Scientist: The target is zebrafish WD repeat domain-containing protein 83 (wdr83). Its site, made of loops and a few strand residues, is where a nanobody is modelled to bind.

Target sequence: MAFPQPRPQAPQLPQHLWRTVDCQQGAVRAVRFNADGNYLLTCGSDKSLKLWSVSRGTLLKTYSGHGYEVLDADGSYDNSQLCSCSSDKTVILWDVASGQVTRKLRGHAGKVNCVQFNEEATVMLSGSIDGTVRCWDTRSRRMEPIQILDESQDGISSLKVSEHELLTGSVDGRVRRYDLRMGQLQVDYIGSPITCVCFSRDGQCTLSSSLDSTVRLLDKSTGEMLGEYSGHVNKGYKLDCCLTDKDTHVLSCSEDGHVYYWDLVEGSLTLKLPVGKAVVQSLSFHPTEPRLLTSMEGRVQVWGAEPEDAAENES

Starting nanobody: QVQLVETGGGLVQPGGSLRLSCTASGFTFSTYWMNWVRQAPGKGLEWLSGISSSGSYTYYADSVKGRFTISRDNAKNTLYLQMNSLQPDDTAVYFCARSPDEWELPYGSFDYWGQGTQVTVSS

This is the structural model for those sequences.
């Protein structure tokens, strides 16, 4: 007991409010960092998509073209393009700089809940209440999808792309992982409608949230459940979940106005972050820094691991 | 153009059973979540049950859980409610209703309703 014990470095968790943005888009259905984390996207129930500077908190551009609510969006790795999806059953590809619609893609028979570019932004993937995932070539002038995945037995709520893998969550209570090069499919049965899916940062695990108010961590290769996180409220909303930038904690939105943090390994609740008094609908974690975006009604908030002084709030 | 038509209501004795049907037309039935709602005499609307677009997820109000079963047949564009162990306080007009947004359960608004079918539980 005479030797000082090295102090474990506590994970830096974004719990300090840096910025509040009133988006003026009605309800913000989804909030997303771009690939480098310097910009954020807001998907409005007013049918608009907006792009903002994270550091400055300022609106950069508004994208109008959807006929109903915008439900999800993603930015290309090089910041040149955006994609979005909507209750109007379409997927739109946008040119960032001009704000122009490059393509408006039809074919889904119902609302499109989720959309993402692949890493090279050569393909957009969209998932719909019609139970299909559709793959769209971003460089082709053709308006038909290059692939349709119809394995799901109910609507698609969430999808994520990593390298050549596609992860999907469905109302049928299943998480599906497609190897798009080899044509292989792995199915993990959760048993409750899936609201959000994502990969761990190290690529070894998948995370899913579902309407049984439970987030689950699974081994990607075996499907074995490695962790189960509860105490939050997810009973009727498409709420987001994620992992921290270094895979130390699991986060979930909640209908009680909080974001919940659990220690990944121990499964214990670490932090119950009060965001407000309404449903926290969406969140996004910065790709490399302990920084969090939350949406609640028409308000987006940026959270950091340290208190931000007044001079830095201007950035 | 959207139509929802309920059938199958009627008079039943306490403890009895009834099966309601709702036939849908004018929209792509298989891409919408559907619901049953009732209104007892002199009371407000009470949401009873909902079902996902392909039927893989069903959910119920506590007042009917275990007694009522929601189902759908997308090939026939028809929604069903099987009601068992009926009691006099189940007497109401029963409506089927369409969810325009599946992700605000059960507090989301319903954009289209049927005209309703009367269920009366009386000896």
């Amino acid at each position: 007991m005479a030797f000082p014990q090295p102090r474990p470095q506590a994970p830096q968790l974004p719990q300090h409010l840096w910025r509040t943005v009133d988006c003026q888009q009605g309800a913000v259905r989804a909030v997303r960092f771009n690939a480098d984390g310097n910009y954020l996207l807001t998907c409005g129930s007013d049918k608009s998509l907006k792009l903002w500077s994270v550091s400055r908190g300022t609106l950069l551009k508004t994208y109008s073209g959807h006929g109903y609510e915008v439900l999800d969006a993603d930015g290309s790795y090089d910041n040149s393009q955006l994609c979005s999806c909507s209750s109007d059953k379409t997927v739109i590809l946008w040119d960032v700089a001009s704000g122009q619609v490059t393509r408006k893609l039809r074919g889904h028979a119902g609302k499109v809940n989720c959309v993402q570019f692949n890493e090279e932004a050569t393909v957009m993937l969209s998932g719909s209440i019609d139970g299909t995932v559709r793959c769209w070539d971003t460089r082709s002038r053709r308006m038909e999808p290059i692939q349709i995945l119809d394995e799901s037995q109910d609507g698609i709520s969430s999808l994520k792309v990593s390298e050549h893998e596609l992860l999907t969550g469905s109302v049928d209570g299943r998480v599906r992982r497609y190897d798009l090069r080899m044509g292989q499919l792995q199915v993990d049965y959760i048993g409750s409608p899936i609201t959000c899916v994502c990969f761990s940062r190290d690529g070894q695990c998948t995370l899913s949230s579902s309407l049984d108010s439970t987030v689950r961590l699974l081994d990607k290769s075996t499907g074995e459940m490695l962790g189960e996180y509860s105490g939050h409220v997810n009973k009727g909303y498409k709420l987001d979940c994620c992992l921290t930038d270094k895979d130390t904690h699991v986060l979930s939105c909640s209908e009680d106005g909080h974001v919940y943090y659990w220690d990944l390994v121990e499964g214990s609740l670490t932090l119950k972050l009060p965001v407000g008094k309404a449903v926290v609908q969406s969140l996004s974690f910065h790709p490399t820094e302990p920084r969090l975006l939350t949406s609640m009604e028409g308000r987006v908030q940026v959270w950091g691991a340290e208190p931000e002084d007044a001079a830095e709030n201007e950035s | 153009q959207v139509q929802l038509v309920e059938t199958g209501g009627g008079l039943v004795q306490p403890g009895g059973s009834l099966r309601l049907s709702c036939t849908a037309s004018g929209f792509t039935f298989s891409t919408y979540w559907m619901n049953w709602v009732r209104q007892a005499p002199g009371k407000g609307l009470e949401w009873l049950s909902g079902i996902s677009s392909s039927g893989s997820y069903t959910y119920y109000a506590d007042s009917v859980k275990g007694r009522f079963t929601i189902s759908r047949d997308n090939a026939k564009n028809t929604l069903y409610l099987q009601m068992n162990s009926l009691q006099p306080d189940d007497t109401a007009v029963y409506f089927c209703a369409r969810s325009p947004d599946e992700w605000e359960l059960p507090y989301g608004s319903f954009d289209y309703w049927g005209q309703g079918t009367q269920v009366t539980v009386s000896s």

What does the site offer?

Colleague: It mixes charged target residues, including Arg29, Lys111 and Asp154, with nonpolar surface from Ile129, Val171, Leu211 and Tyr237. Numbering is sequential along each chain, with no antibody scheme. None of these binders has been made or assayed; all structures and outcomes are predictions. Each variant is built on, and compared with, the best design so far, the incumbent.

Scientist: Take Ser54→Gly in the binder's CDR2 with Ser99→Phe in CDR3. Ser54 hydrogen-bonds to target Gln153 and Asp154; Ser99 has no stable contact. What happens?

Colleague: Predicted binding is improved, and this becomes the incumbent. Gly54 loses Gln153 but keeps its backbone bond to Asp154, and binder Gly55 adds another. Phe99 makes no lasting contact. Glycine may help the loop curl around the carboxylate, though neither mutation is isolated.

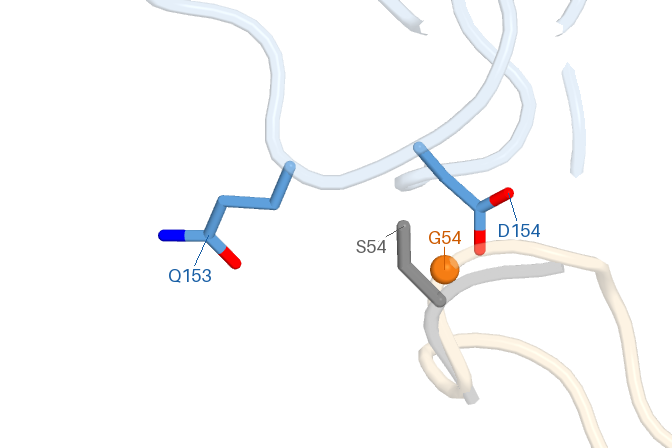
Ser54→Gly, with the old side chain gray, the new residue orange, and target Gln153 and Asp154 blue. Each close-up shows one of several predicted models, with close polar atoms joined by dashes; the text follows the consensus of the predictions, so the two can differ.

Scientist: What about Leu105→Trp? This CDR3 leucine rests on target Gly236, and their backbones share a hydrogen bond.

Colleague: It scores level with the incumbent, which stays. Trp105 still covers Gly236 but bonds to the backbone of target Lys235 instead. Binder Pro106 and Tyr107 gain packing while Trp103 loses target Thr195, so the changes may cancel.

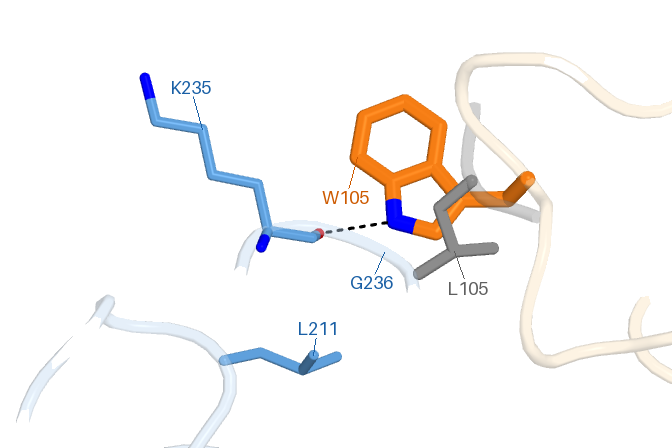
Leu105→Trp beside target Leu211, Lys235 and Gly236.

Scientist: And Ser52→Thr, Ser56→Thr and Phe99→Leu? Both CDR2 serines hydrogen-bond to target Asp154, Ser56 also meets target Asp172, and Phe99 has no steady partner.

Colleague: Predicted binding is unchanged, so none is kept. The threonines preserve the bonds, as their hydroxyls would allow. Thr52 reaches target Val171 and Thr56 target Gln153, while Leu99 stays unengaged. CDR3 gains backbone bonds, but binder Asp101 loses its salt bridge to target Lys111, perhaps offsetting them.

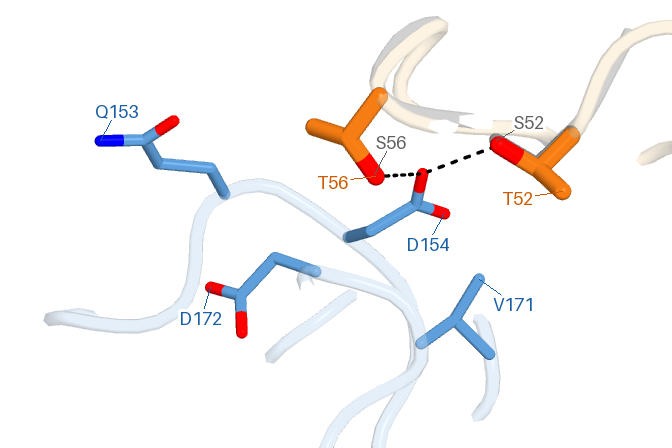
Ser52→Thr and Ser56→Thr with target Gln153, Asp154, Val171 and Asp172.

Scientist: How do Ser53→Met and Ser56→Arg fare? Both serines bond to target Asp154, and Ser53 also lies against target Ile129.

Colleague: The variant ranks far worse and is dropped. Its placement is too uncertain to assign contacts. Long side chains plausibly crowd a loop where small hydroxyls fit the aspartate, but either mutation could be responsible.

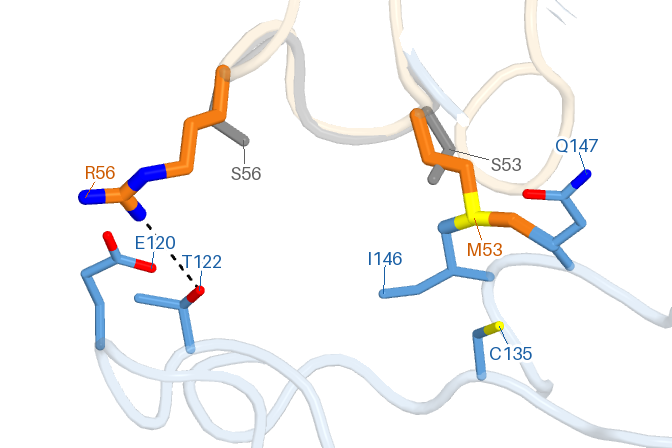
Ser53→Met and Ser56→Arg, with the old binder laid onto the new pose near target Glu120, Thr122, Cys135, Ile146 and Gln147.

Scientist: Consider Phe99→Leu with Pro106→Ala. Neither CDR3 residue consistently touches the target.

Colleague: This scores above the incumbent and replaces it. Neither new residue has a stable contact either, so contacts don't explain the gain. An effect on the loop's shape or flexibility is possible.

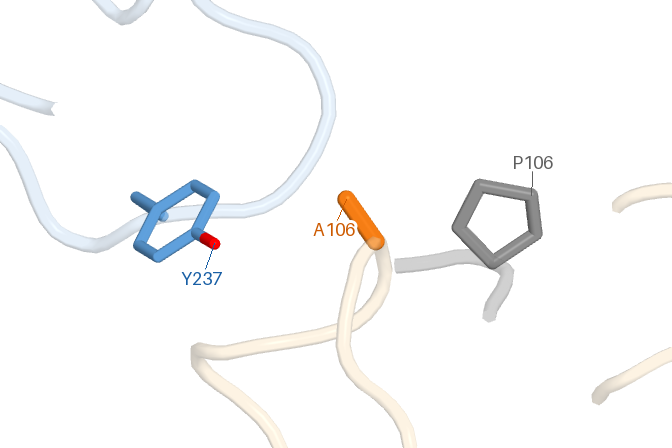
Pro106→Ala near target Tyr237, with the old binder laid onto the new pose.

Scientist: What does Ser56→Thr do alone, where serine bonds to target Asp154 and meets Asp172?

Colleague: It ranks about the same, and serine stays. Threonine keeps those contacts and adds target Gln153. The extra methyl group seems to fit without contributing much.

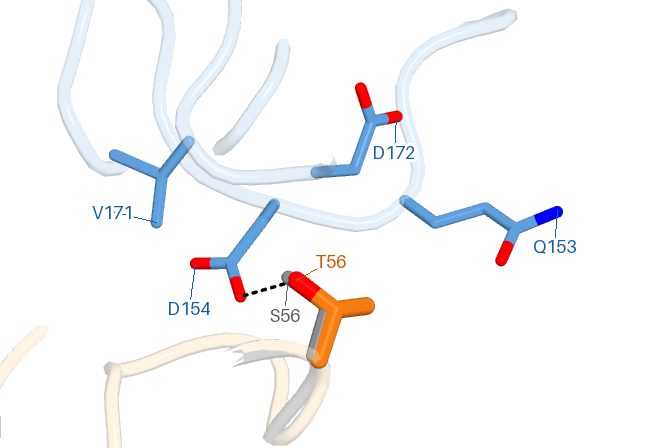
Ser56→Thr among target Gln153, Asp154, Val171 and Asp172.

Scientist: Suppose Ser56→Thr comes with Leu105→Met and Ala106→Phe. Ser56 holds target Asp154, Leu105 sits on target Gly236, and Ala106 has no partner.

Colleague: Predicted binding holds level, leaving the incumbent in place. Thr56 adds Gln153 again, Met105 reproduces leucine's contacts, and Phe106 grazes target Lys235 and Gly236. Binder Tyr107 gains a hydrogen bond to target Glu255 while binder Tyr57 loses target Leu211, possibly an even trade.

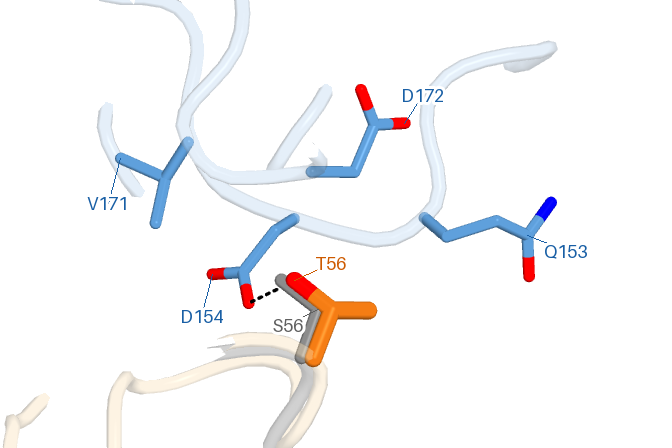
This variant's Ser56→Thr beside target Gln153, Asp154, Val171 and Asp172.

Scientist: What of Thr28→Ser and Thr31→His in CDR1, plus Gly55→Asn? Thr28 brushes target Ala109, Thr31 nestles against target Ala109, Gly110, Ile129 and Asp130, and Gly55 bonds to Asp154.

Colleague: The variant ties with the incumbent and is set aside. His31 bonds to Ala109's backbone but loses Gly110 and Ile129. Ser28 has no lasting contact, and Asn55 only skims Asp154. The new bond may compensate for these losses.

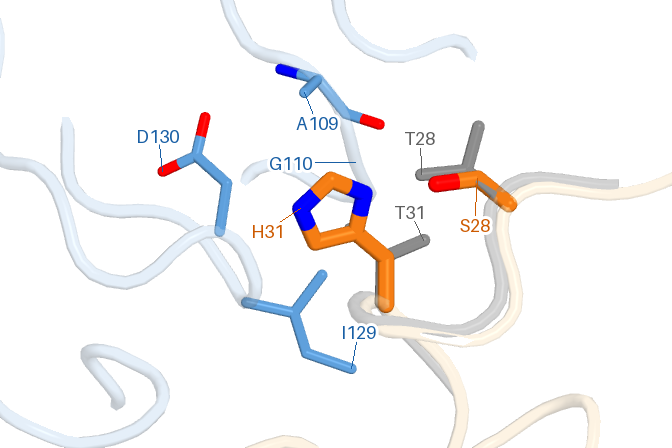
Thr31→His and Thr28→Ser with target Ala109, Gly110, Ile129 and Asp130.

Scientist: And Ser30→Arg in CDR1 with Tyr107→Phe in CDR3? Neither old residue steadily engages the target.

Colleague: Predicted binding is unchanged, and neither is adopted. Arg30 only brushes target Ala109 and Asp130, and Phe107 finds no partner. The arginine forms no salt bridge with that aspartate, which may be why little changes.

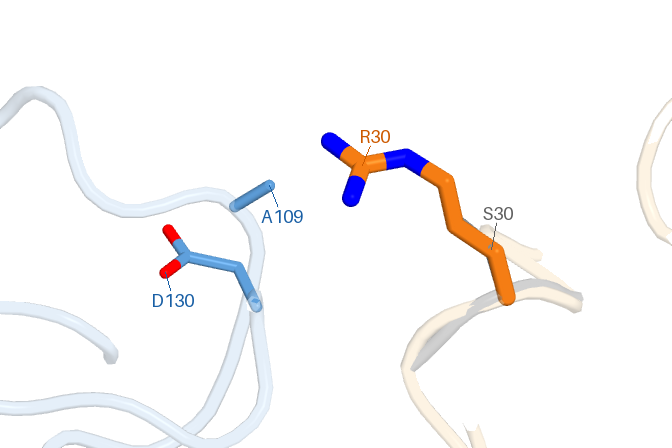
Ser30→Arg near target Ala109 and Asp130.

Scientist: How about Ser30→Arg, Leu105→Met and Ala106→Phe? Of the old residues, only Leu105 has a steady contact, with target Gly236.

Colleague: This ranks slightly better and becomes the incumbent. Met105 and Phe106 both lie against Gly236, although the backbone bond from position 105 goes, and Arg30 grazes Ala109 and Asp130. Glycine leaves its backbone accessible, so broader nonpolar cover might help. However, each mutation also appears in a variant that ties, so none earns the credit alone.

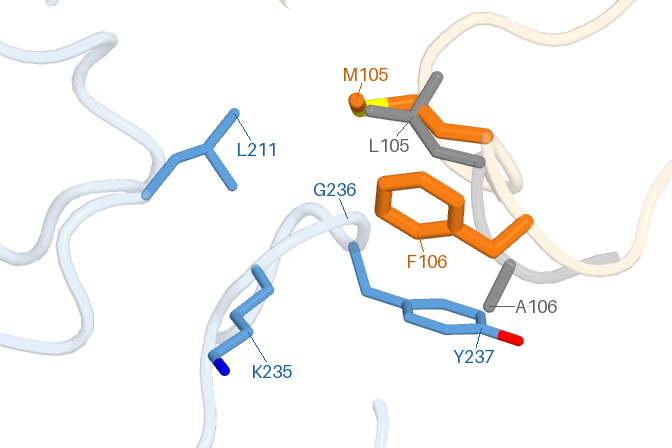
Leu105→Met and Ala106→Phe beside target Leu211, Lys235, Gly236 and Tyr237.

Scientist: Take Thr28→Glu, Ser56→Thr and Tyr107→Ser. Thr28 skims target Ala109, Ser56 bonds to Asp154, and Tyr107 now leans on target Tyr237.

Colleague: It scores about even, so the incumbent stands. Glu28 still skims Ala109, Thr56 adds Gln153, and Ser107 loses Tyr237. Binder Arg30 gains a bond to target Asp130's backbone, and binder Met105 reaches target Leu211. Either the aromatic contact is worth little or these gains may replace it.

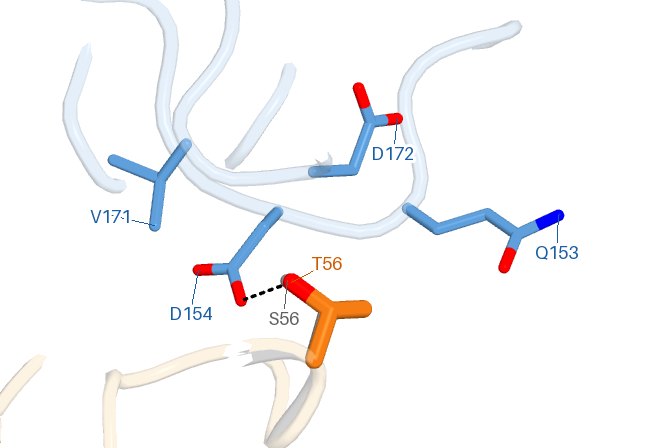
Ser56→Thr shown with target Gln153, Asp154, Val171 and Asp172.

Scientist: What follows from Arg30→Asn with Trp103→Thr? Arg30 lightly touches target Ala109 and Asp130, while CDR3's Trp103 lies among target Ser157, Val171, Leu211, Tyr237 and Lys238.

Colleague: The pair is predicted to weaken binding and is discarded. Asn30 has no stable contact, and Thr103 makes only a backbone bond to target Lys111, as neighbouring CDR3 contacts rearrange. Losing the broad indole ring is the likelier cause, though this variant doesn't separate the two.

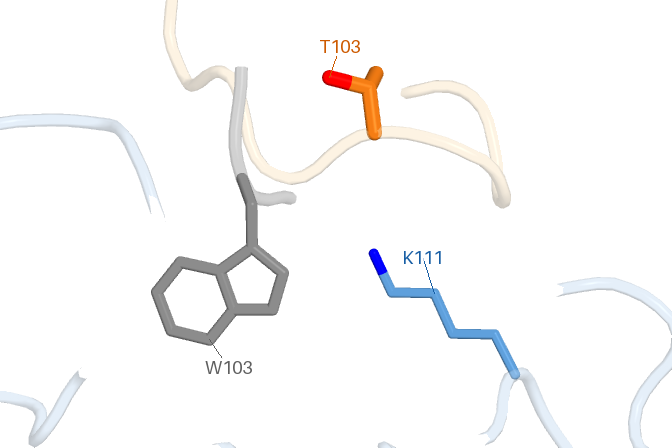
Trp103→Thr near target Lys111, with the old binder laid onto the new pose.

Scientist: Consider Ser56→Thr, Glu104→Ala and Tyr107→Ser. Ser56 bonds to target Asp154, Glu104 forms a salt bridge with target Arg29, and both Glu104 and Tyr107 touch target Tyr237.

Colleague: Predicted binding is unchanged, and the incumbent remains. Thr56 behaves as before, Ala104 merely brushes target Gly236 and Tyr237, and Ser107 has no partner. The salt bridge seems dispensable here, perhaps because water competes well for those charges.

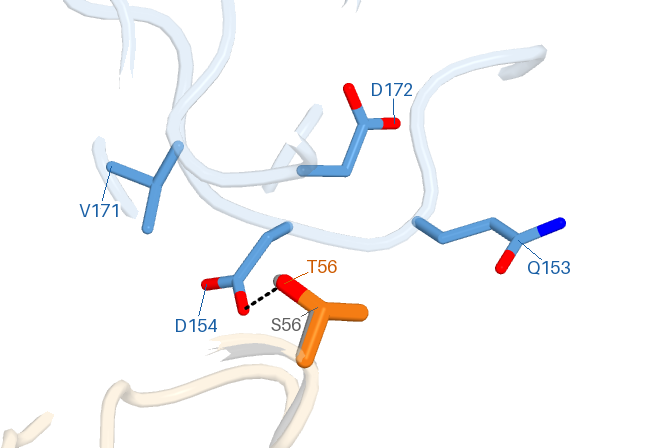
Ser56→Thr next to target Gln153, Asp154, Val171 and Asp172.

Scientist: What about Trp103→Gln, replacing the ring that lies among target Ser157, Val171, Leu211, Tyr237 and Lys238?

Colleague: It scores below the incumbent, so tryptophan stays. Gln103 keeps Lys238 and hydrogen-bonds to target Gln281 but gives up the other packing. This isolates position 103. As with threonine, a smaller polar residue apparently cannot replace a large ring on this partly hydrophobic surface.

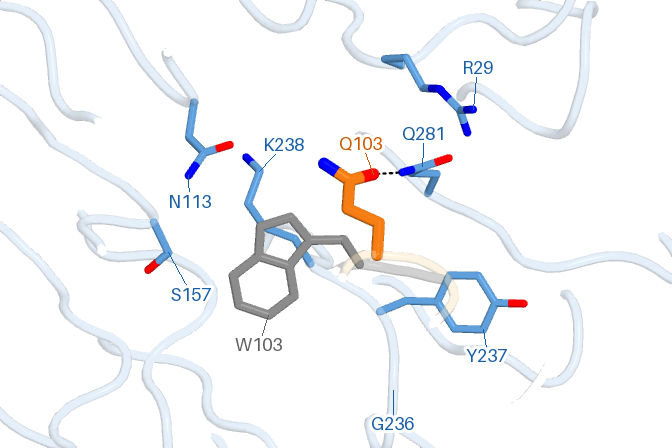
Trp103→Gln with target Arg29, Asn113, Ser157, Gly236, Tyr237, Lys238 and Gln281.

Scientist: Which design ranks best overall?

Colleague: The one carrying Ser30→Arg, Ser54→Gly, Ser99→Leu, Leu105→Met and Pro106→Phe relative to the start. It ranks far better than the starting nanobody, and its interface is confidently predicted.

Its sequence: QVQLVETGGGLVQPGGSLRLSCTASGFTFRTYWMNWVRQAPGKGLEWLSGISSGGSYTYYADSVKGRFTISRDNAKNTLYLQMNSLQPDDTAVYFCARLPDEWEMFYGSFDYWGQGTQVTVSS

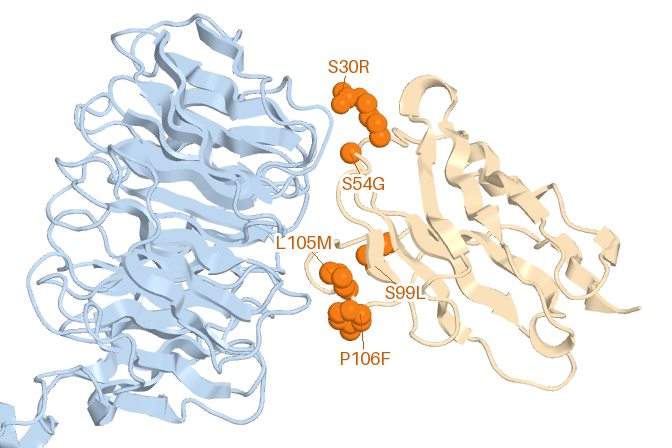
The final complex, with the target pale blue, the binder pale orange and side chains that differ from the start as orange spheres.

Scientist: So what does this target want from a binder?

Colleague: The predictions favor a compact CDR2 around target Asp154, with hydroxyls at binder positions 52, 53 and 56 and backbone bonds from Gly54 and Gly55. Threonine is tolerated at 52 and 56. They also favor tryptophan at binder position 103, spread across target Val171, Leu211 and Tyr237.

Binder Trp33 and Tyr57 add packing, and Asp101 and Glu102 pair with target Lys111, though no variant tests these four. Nonpolar residues at binder positions 105 and 106 may help a little, while Glu104 and Tyr107 appear replaceable. The predictions argue against putting long side chains at 53 and 56 together, or trading Trp103 for a smaller polar residue.